The target was a leucine-rich repeat domain-containing protein from Skeletonema marinoi.

Target sequence: MIAAEYFTYTGRDDDIIPHDVTRVRVHKSVKVIPRRAFYGRRNIKEVVCDVGVETIEEEAFFGCISLRRLIMPGVKVVSDGAFCGCKALRYVECGELEIIGRSAFGGCKSLRSIDLPSAQIVKLFAFDWCEALANTKHSIAAY

Starting minibinder sequence: MKKATIKQKDKNGEFKELLIINFKKPIIIIAYKLDKDGEFKEIAEFIIDKNKKSINGEKDGIEFKIEVE

Computed backbone of the complex, before any changes:
């Protein structure tokens, strides 16, 4: 087994996220992954959040087309479009997730089902999820 | 856990799966559409729980079906 190298995301404004990052670890200092933090990152295959991460904001991982494994054990809120277009996503750990935003898992074509033992509110979108959102001023880009 | 299959009727009149969730506690499902100004507008609110087998909803020509098994 080859030991995987993780890029550690700390949320600092001066952090440069390498374009070729394939594995992301979100540091315990991060409570909120901000809007579009990893927008369109095509090479990320795995994201592992510290238990202290509570919120994933709008479109944070939109279009992460290679993301297959998502570990977010303390996350309570995923906002609109957070994982929209993550078409390779197959494994999600989210046992504390309470609020799921519109199209948060839209276009996750490899995800058969998602375990949501703590879910309280799930927001649905009435049109084709990713395409319709991309055409608004609240804008989740075209999937 | 119980399994909820959430479907929306497409333009061809066929219900397509939007989401399959495994849940323990009652969940509030809130459905939205975009208005002509691009703002989200709530069109329906459902509560799913382990005691329901199905819920159907329609508003403004938009149809949802939720099946619990």
């Amino acid at each position: 087994m080859i030991a995987a190298e993780y890029f550690t995301y700390t949320g600092r404004d001066d952090d440069i996220i390498p374009h070729d990052v394939t594995r992301v670890r979100v540091h315990k200092s991060v409570k909120v992954i901000p809007r579009r933090a990893f927008y369109g990152r095509r090479n990320i295959k795995e994201v592992v959040c510290d238990v202290g991460v509570e919120t994933i904001e709008e479109e944070a991982f939109f279009g992460c087309i290679s993301l297959r494994r998502l570990i977010m054990p303390g996350v309570k809120v995923v906002s609109d479009g957070a994982f929209c277009g993550c078409k390779a996503l197959r494994y999600v750990e989210c046992g504390e997730l309470e609020i799921i935003g519109r199209s948060a898992f839209g276009g996750c074509k490899s995800l058969r089902s998602i375990d949501l033992p703590s879910a309280q509110i799930v927001k649905l979108f009435a049109f084709d999820w990713c395409e319709a959102l991309a055409n608004t001023k609240h804008s989740i880009a075209a999937y | 856990m119980k399994k909820a299959t959430i479907k929306q009727k497409d333009k061809n009149g066929e219900f397509k799966e939007l989401l399959i969730i495994n849940f323990k506690k009652p969940i509030i499902i809130i459905a939205y559409k975009l208005d002509k100004d691009g703002e989200f507008k709530e069109i329906a609110e459902f509560i799913i729980d382990k005691n329901k087998k199905s819920i159907n909803g329609e508003k403004d020509g938009i149809e949802f079906k939720i099946e619990v098994e």

None of these binders was made or assayed, so all structures and effects on binding are predictions.

The first variant carried I30L/A31I/L34P. In binder strand 3, I30 lay against target I121 and A31 grazed target L124, while L34, in the following loop, touched target F125 and T136. The combination was expected to enhance affinity and became the reference. L30 kept the backbone hydrogen bonds to target V122 and L124 and added contact with K123, I31 reached target A126, and P34 met target W129. The larger side chain at position 31 may have filled space left by alanine, although no edit was tried alone.

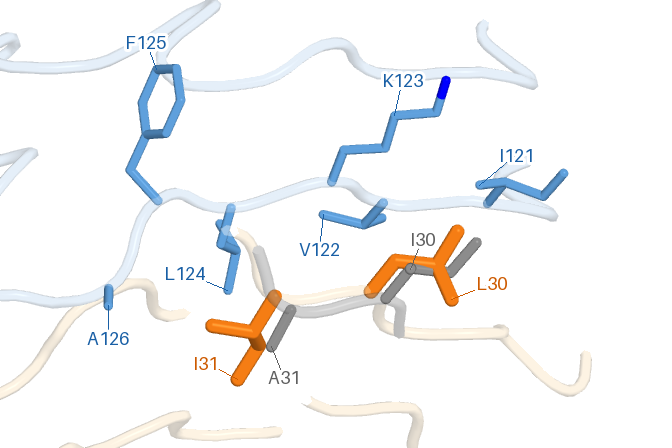
I30L and A31I beside target I121 to A126, with old side chains in gray, new ones in orange and target residues in blue. The close-ups each come from a single predicted structure, whose polar contacts are dashed; the discussion ignores those that don't recur across predictions.

Q8L/K24F altered binder strand 1, where Q8 touched target A126 and F127 and hydrogen-bonded to the latter's backbone, and a loop where K24 rested on target P117. Reduced affinity was predicted, and the reference stood. L8 retained the packing but had no polar group for the hydrogen bond, and F24 only brushed target P117. Either loss could have contributed.

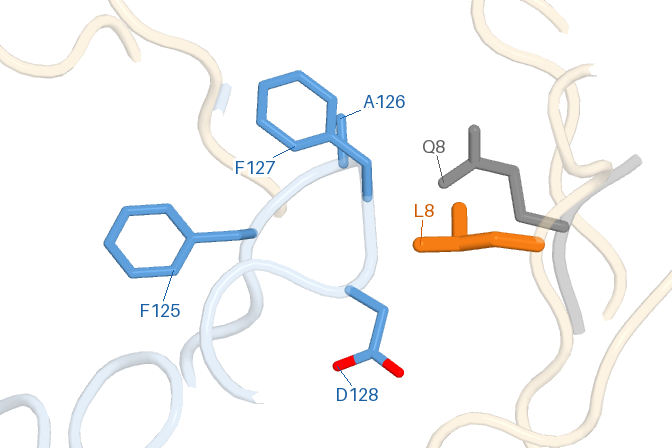
Q8L with target F125, A126, F127 and D128.

F40P/K52T changed two binder loop residues: F40 contacted target R102 and F125, whereas K52 had no lasting target contact. This pair was expected to enhance affinity and was carried forward. P40 held both contacts, T52 stayed off the interface, and binder I62 regained an earlier contact with target A126. Proline may have stiffened the loop, but the contacts offered no clear explanation.

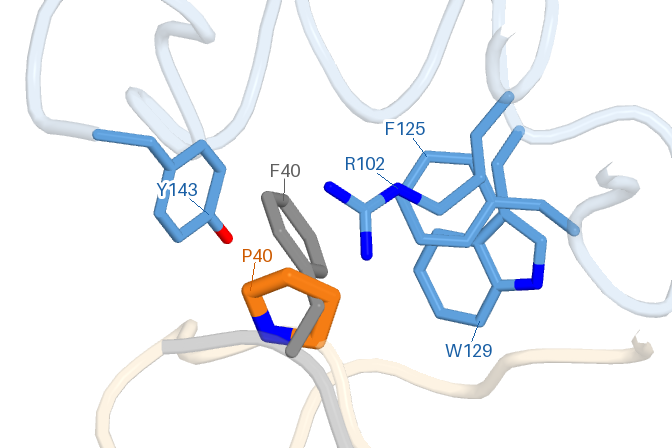
F40P with target R102, F125, W129 and Y143.

G38F/A44L/D49S involved binder loop residues G38 and D49 and strand 4 residue A44, none in steady contact with the target. The prediction was for enhanced affinity, making this variant the reference. The new residues also stayed clear of the target, so direct contacts did not explain the gain. An effect on the binder's own fold was possible.

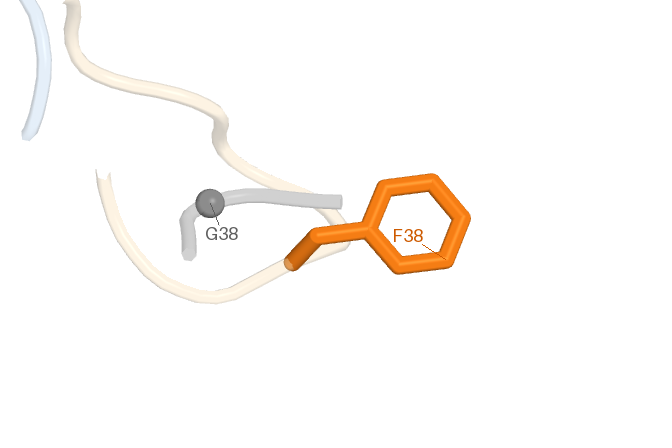
G38F, with the old binder laid onto the new pose and no target residue near enough to draw.

In N22H/Y32D, both original residues paired with the target's backbone. N22, in strand 2, also hydrogen-bonded to target S113 and D115, and Y32, in strand 3, lay against target R102, K123 and F125. The edits were expected to reduce affinity sharply, and no reliable binding arrangement emerged. Histidine may have fitted the hydrogen bonds poorly, while aspartate lacked tyrosine's broad packing surface.

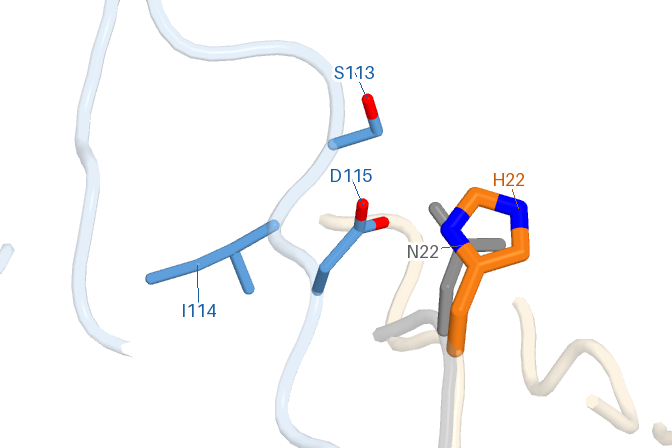
N22H with target S113, I114 and D115.

I21L/I31L exchanged two binder isoleucines for their isomer. I21, in strand 2, touched target L116 and V122, and I31 touched target L124 and A126. Predicted affinity was reduced, and neither edit was kept. The leucines had the same partners, leaving the result unexplained by contacts. Isoleucine's β-branched shape, which favors strands, may have mattered.

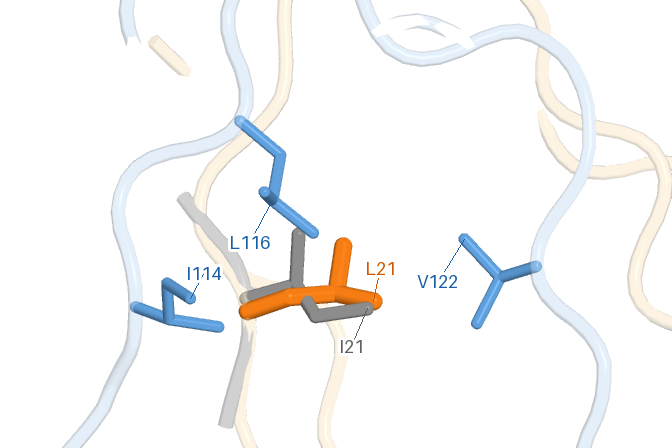
I21L with target I114, L116 and V122.

L30F/I62A enlarged binder L30, which sat against target I121 and K123, and shortened strand 6 residue I62, which met target A126 and F127. A large reduction in affinity was expected. F30 preserved the leucine's contacts, but A62 no longer reached the target, and binder Q8 and I27 lost packing with target A126 and V122, respectively. Thinner hydrophobic coverage was a plausible cause, though the ring at position 30 might also have fitted poorly.

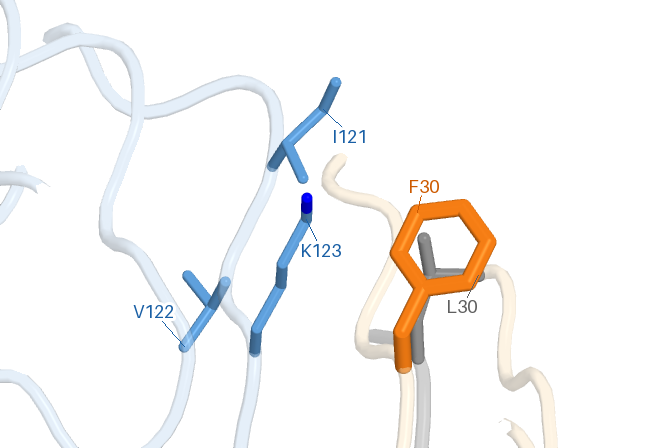
L30F with target I121, V122 and K123.

N22D/L30I/I31L replaced the asparagine bonded to target S113 and D115, along with the strand 3 pair covering target I121, K123, L124 and A126. This variant was expected to reduce affinity greatly. D22 kept its backbone pairing but lost the other hydrogen bonds and placed a negative charge beside target D115, probably causing repulsion. I30 also lost target I121 and L31 lost target A126, so charge was not the only candidate.

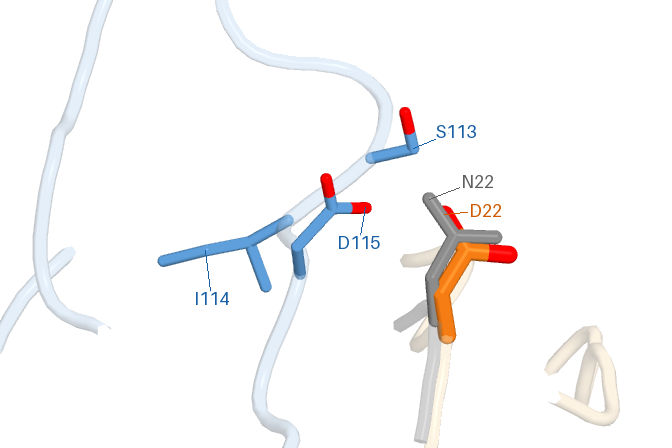
N22D with target S113, I114 and D115.

M1N/N22Q/Y32F combined an edit of the binder's terminal methionine, which touched target D115 and P117, with conservative edits of N22, beside target S113 and D115, and Y32, beside target R102, K123 and F125. Modelled affinity fell steeply, and the binder could not be placed with confidence. Lost methionine packing, glutamine's extra length or the missing tyrosine hydroxyl could each have played a part.

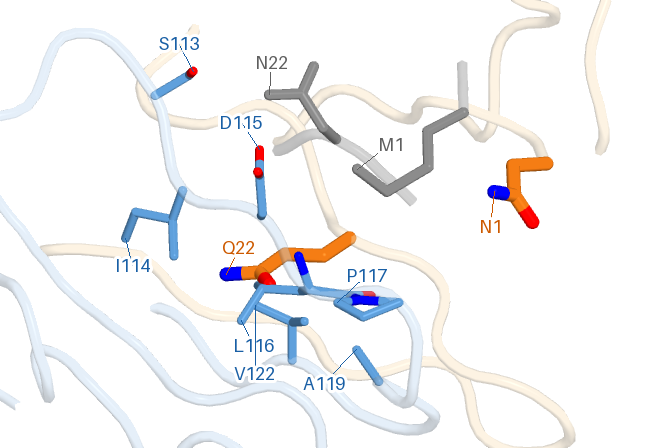
N22Q and M1N laid onto the reference pose, near target S113 to P117.

F23L/K25I/P40T affected strand 2 residue F23, which skimmed target L116, loop residue K25, which skimmed target P117 and A119, and P40, which contacted target R102 and F125. The set was expected to reduce affinity severely. Without a dependable model of the complex, the cause remained uncertain, although removing an aromatic ring and a proline might have loosened the binder's fold.

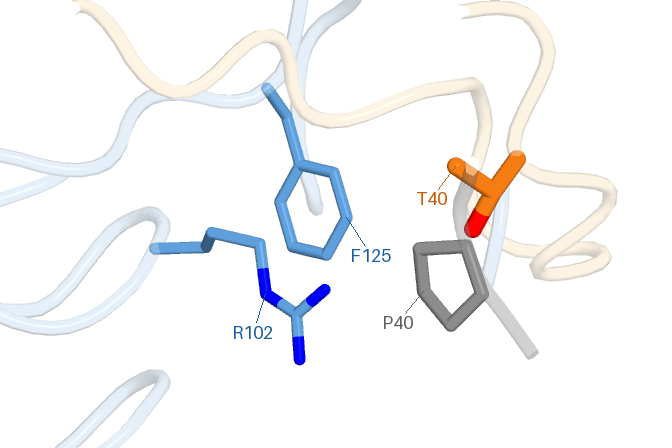
P40T laid onto the reference pose, with target R102 and F125.

I27A/L30M/Y32M lay entirely in binder strand 3, where I27 contacted target A119 and V122, L30 target I121 and K123, and Y32 target R102, K123 and F125. Much lower affinity was predicted. A27 touched target Q120 in place of its former partners, M30 kept its contacts, and M32 traded packing against target K123 for L124. The methionines preserved backbone pairing, suggesting that side-chain fit had suffered.

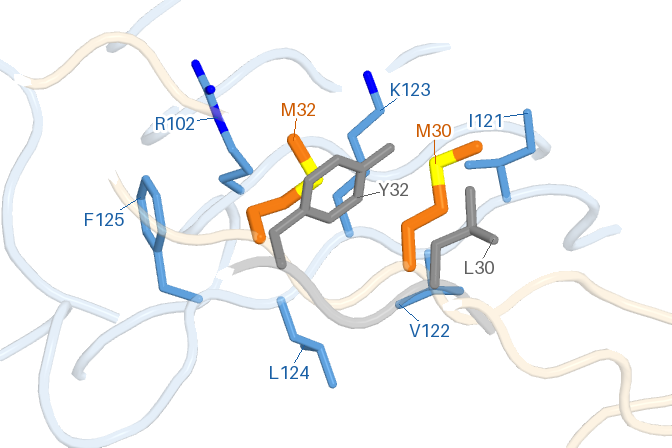
Y32M and L30M with target R102 and I121 to F125.

Before the edits K25E/L30I/I43W, binder K25 lightly touched target P117 and A119, L30 met target I121 and K123, and strand 4 residue I43 lay off the interface. Together they were expected to reduce affinity markedly. Neither E25 nor W43 held a target contact, and I30 lost target K123. These modest changes did not readily explain so large an effect; the bulky tryptophan may have disturbed the binder itself.

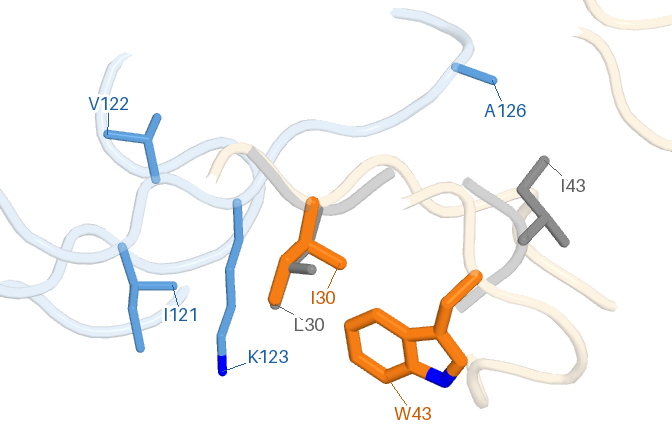
L30I and I43W with target I121, V122, K123 and A126.

I6L/I21L/I29V changed an isoleucine in each of binder strands 1 to 3. I6 contacted target L124, I21 contacted target L116 and V122, and I29 grazed target V122 and L124. A strong reduction in affinity was expected. L6 and V29 both touched target L124, but L21 lost target V122, and packing against target F125 and A126 thinned elsewhere. Small shape changes may have added up to shift the sheet.

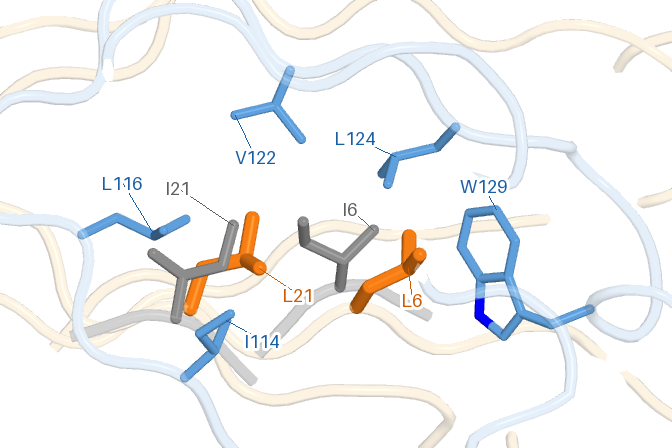
I21L and I6L with target I114, L116, V122, L124 and W129.

Q8P/I20N/I21V replaced Q8, which in this reference hydrogen-bonded to the backbone of target A126, and the strand 2 isoleucines lying against target S113, L116 and V122. The variant was expected to reduce affinity substantially and yielded no trustworthy bound structure. Proline, lacking a backbone NH, may have disrupted strand 1, while the other edits removed hydrophobic surface.

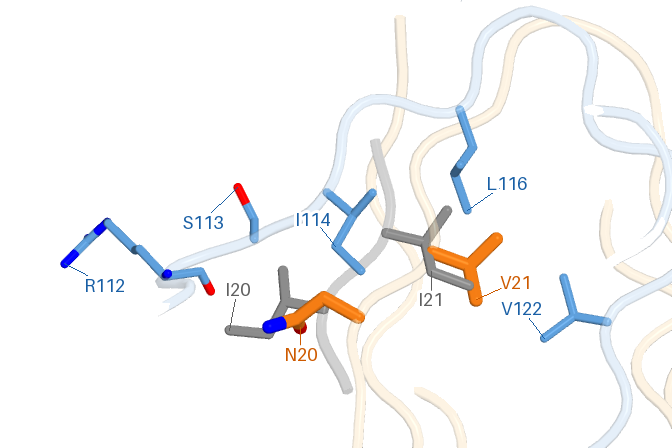
I20N and I21V laid onto the reference pose, with target R112, S113, I114, L116 and V122.

In M1V/I20N/P34F, the original M1 touched target D115 and P117, I20 target S113, and P34 target F125. Predicted affinity dropped far below that of the reference. N20 added hydrogen bonds to the backbone of target R112, but V1 left the interface and F34 moved to target A132 and L133. The new bonds apparently did not offset the lost packing.

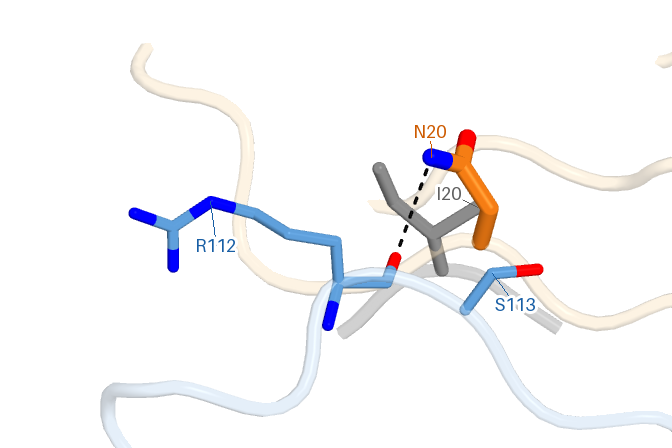
I20N with target R112 and S113.

L19F/I20Q/P34Q edited strand 2 residue L19, in marginal contact with target V122 and L124, plus I20 and P34, which rested on target S113 and F125, respectively. It was expected to reduce affinity by a wide margin. F19 spread over target L111 to I114 and Q20 gained backbone pairing with target R112, while Q34 only brushed target R102. Binder I27 lost target V122, and binder Q8 and I31 lost packing with target A126, suggesting that gains at one edge came at the expense of the rest.

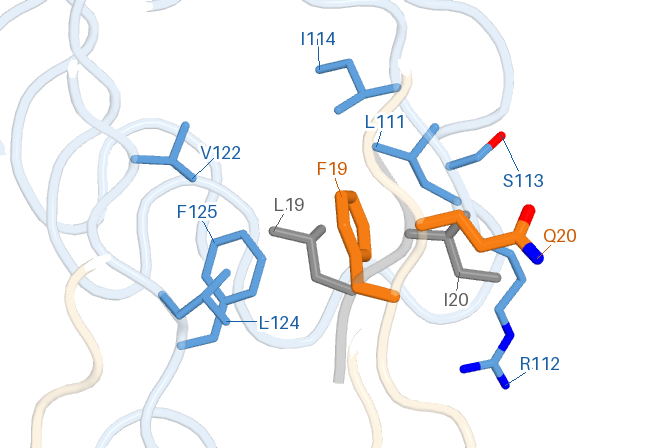
I20Q and L19F with target L111 to I114, V122, L124 and F125.

The best design carried I30L/A31I/L34P/G38F/F40P/A44L/D49S/K52T, which together were expected to enhance affinity greatly over the starting binder.

Final sequence: MKKATIKQKDKNGEFKELLIINFKKPIIILIYKPDKDFEPKEILEFIISKNTKSINGEKDGIEFKIEVE

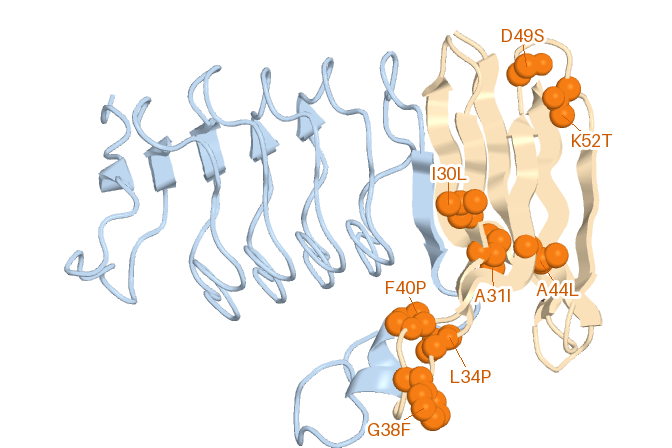
The final complex, with the target in pale blue, the binder in pale orange and side chains differing from the start as orange spheres.

Overall, the predictions favored backbone pairing along two stretches: binder I20 and N22 with target I114 and L116, and binder I28, L30 and Y32 with target Q120 to A126. The preferred side chains were a short neutral amide at binder position 22, leucine at 30, tyrosine at 32 and a hydrogen-bonding glutamine at 8. Binder isoleucines 6, 21, 27, 31 and 62, with F64, covered the target's hydrophobic surface from L116 to F127. Binder M1 and K24 rested on target P117, and loop prolines 34 and 40 on target F125.

Because edits always came in groups, these individual preferences remained inferences. The predictions disfavored variants that put a negative charge beside target D115, introduced proline into a strand, or shortened or reshaped the interface isoleucines. Extra backbone pairing with target R112 appeared only in variants with much lower predicted affinity, so the favored course was to preserve the existing hydrogen bonds and close hydrophobic fit.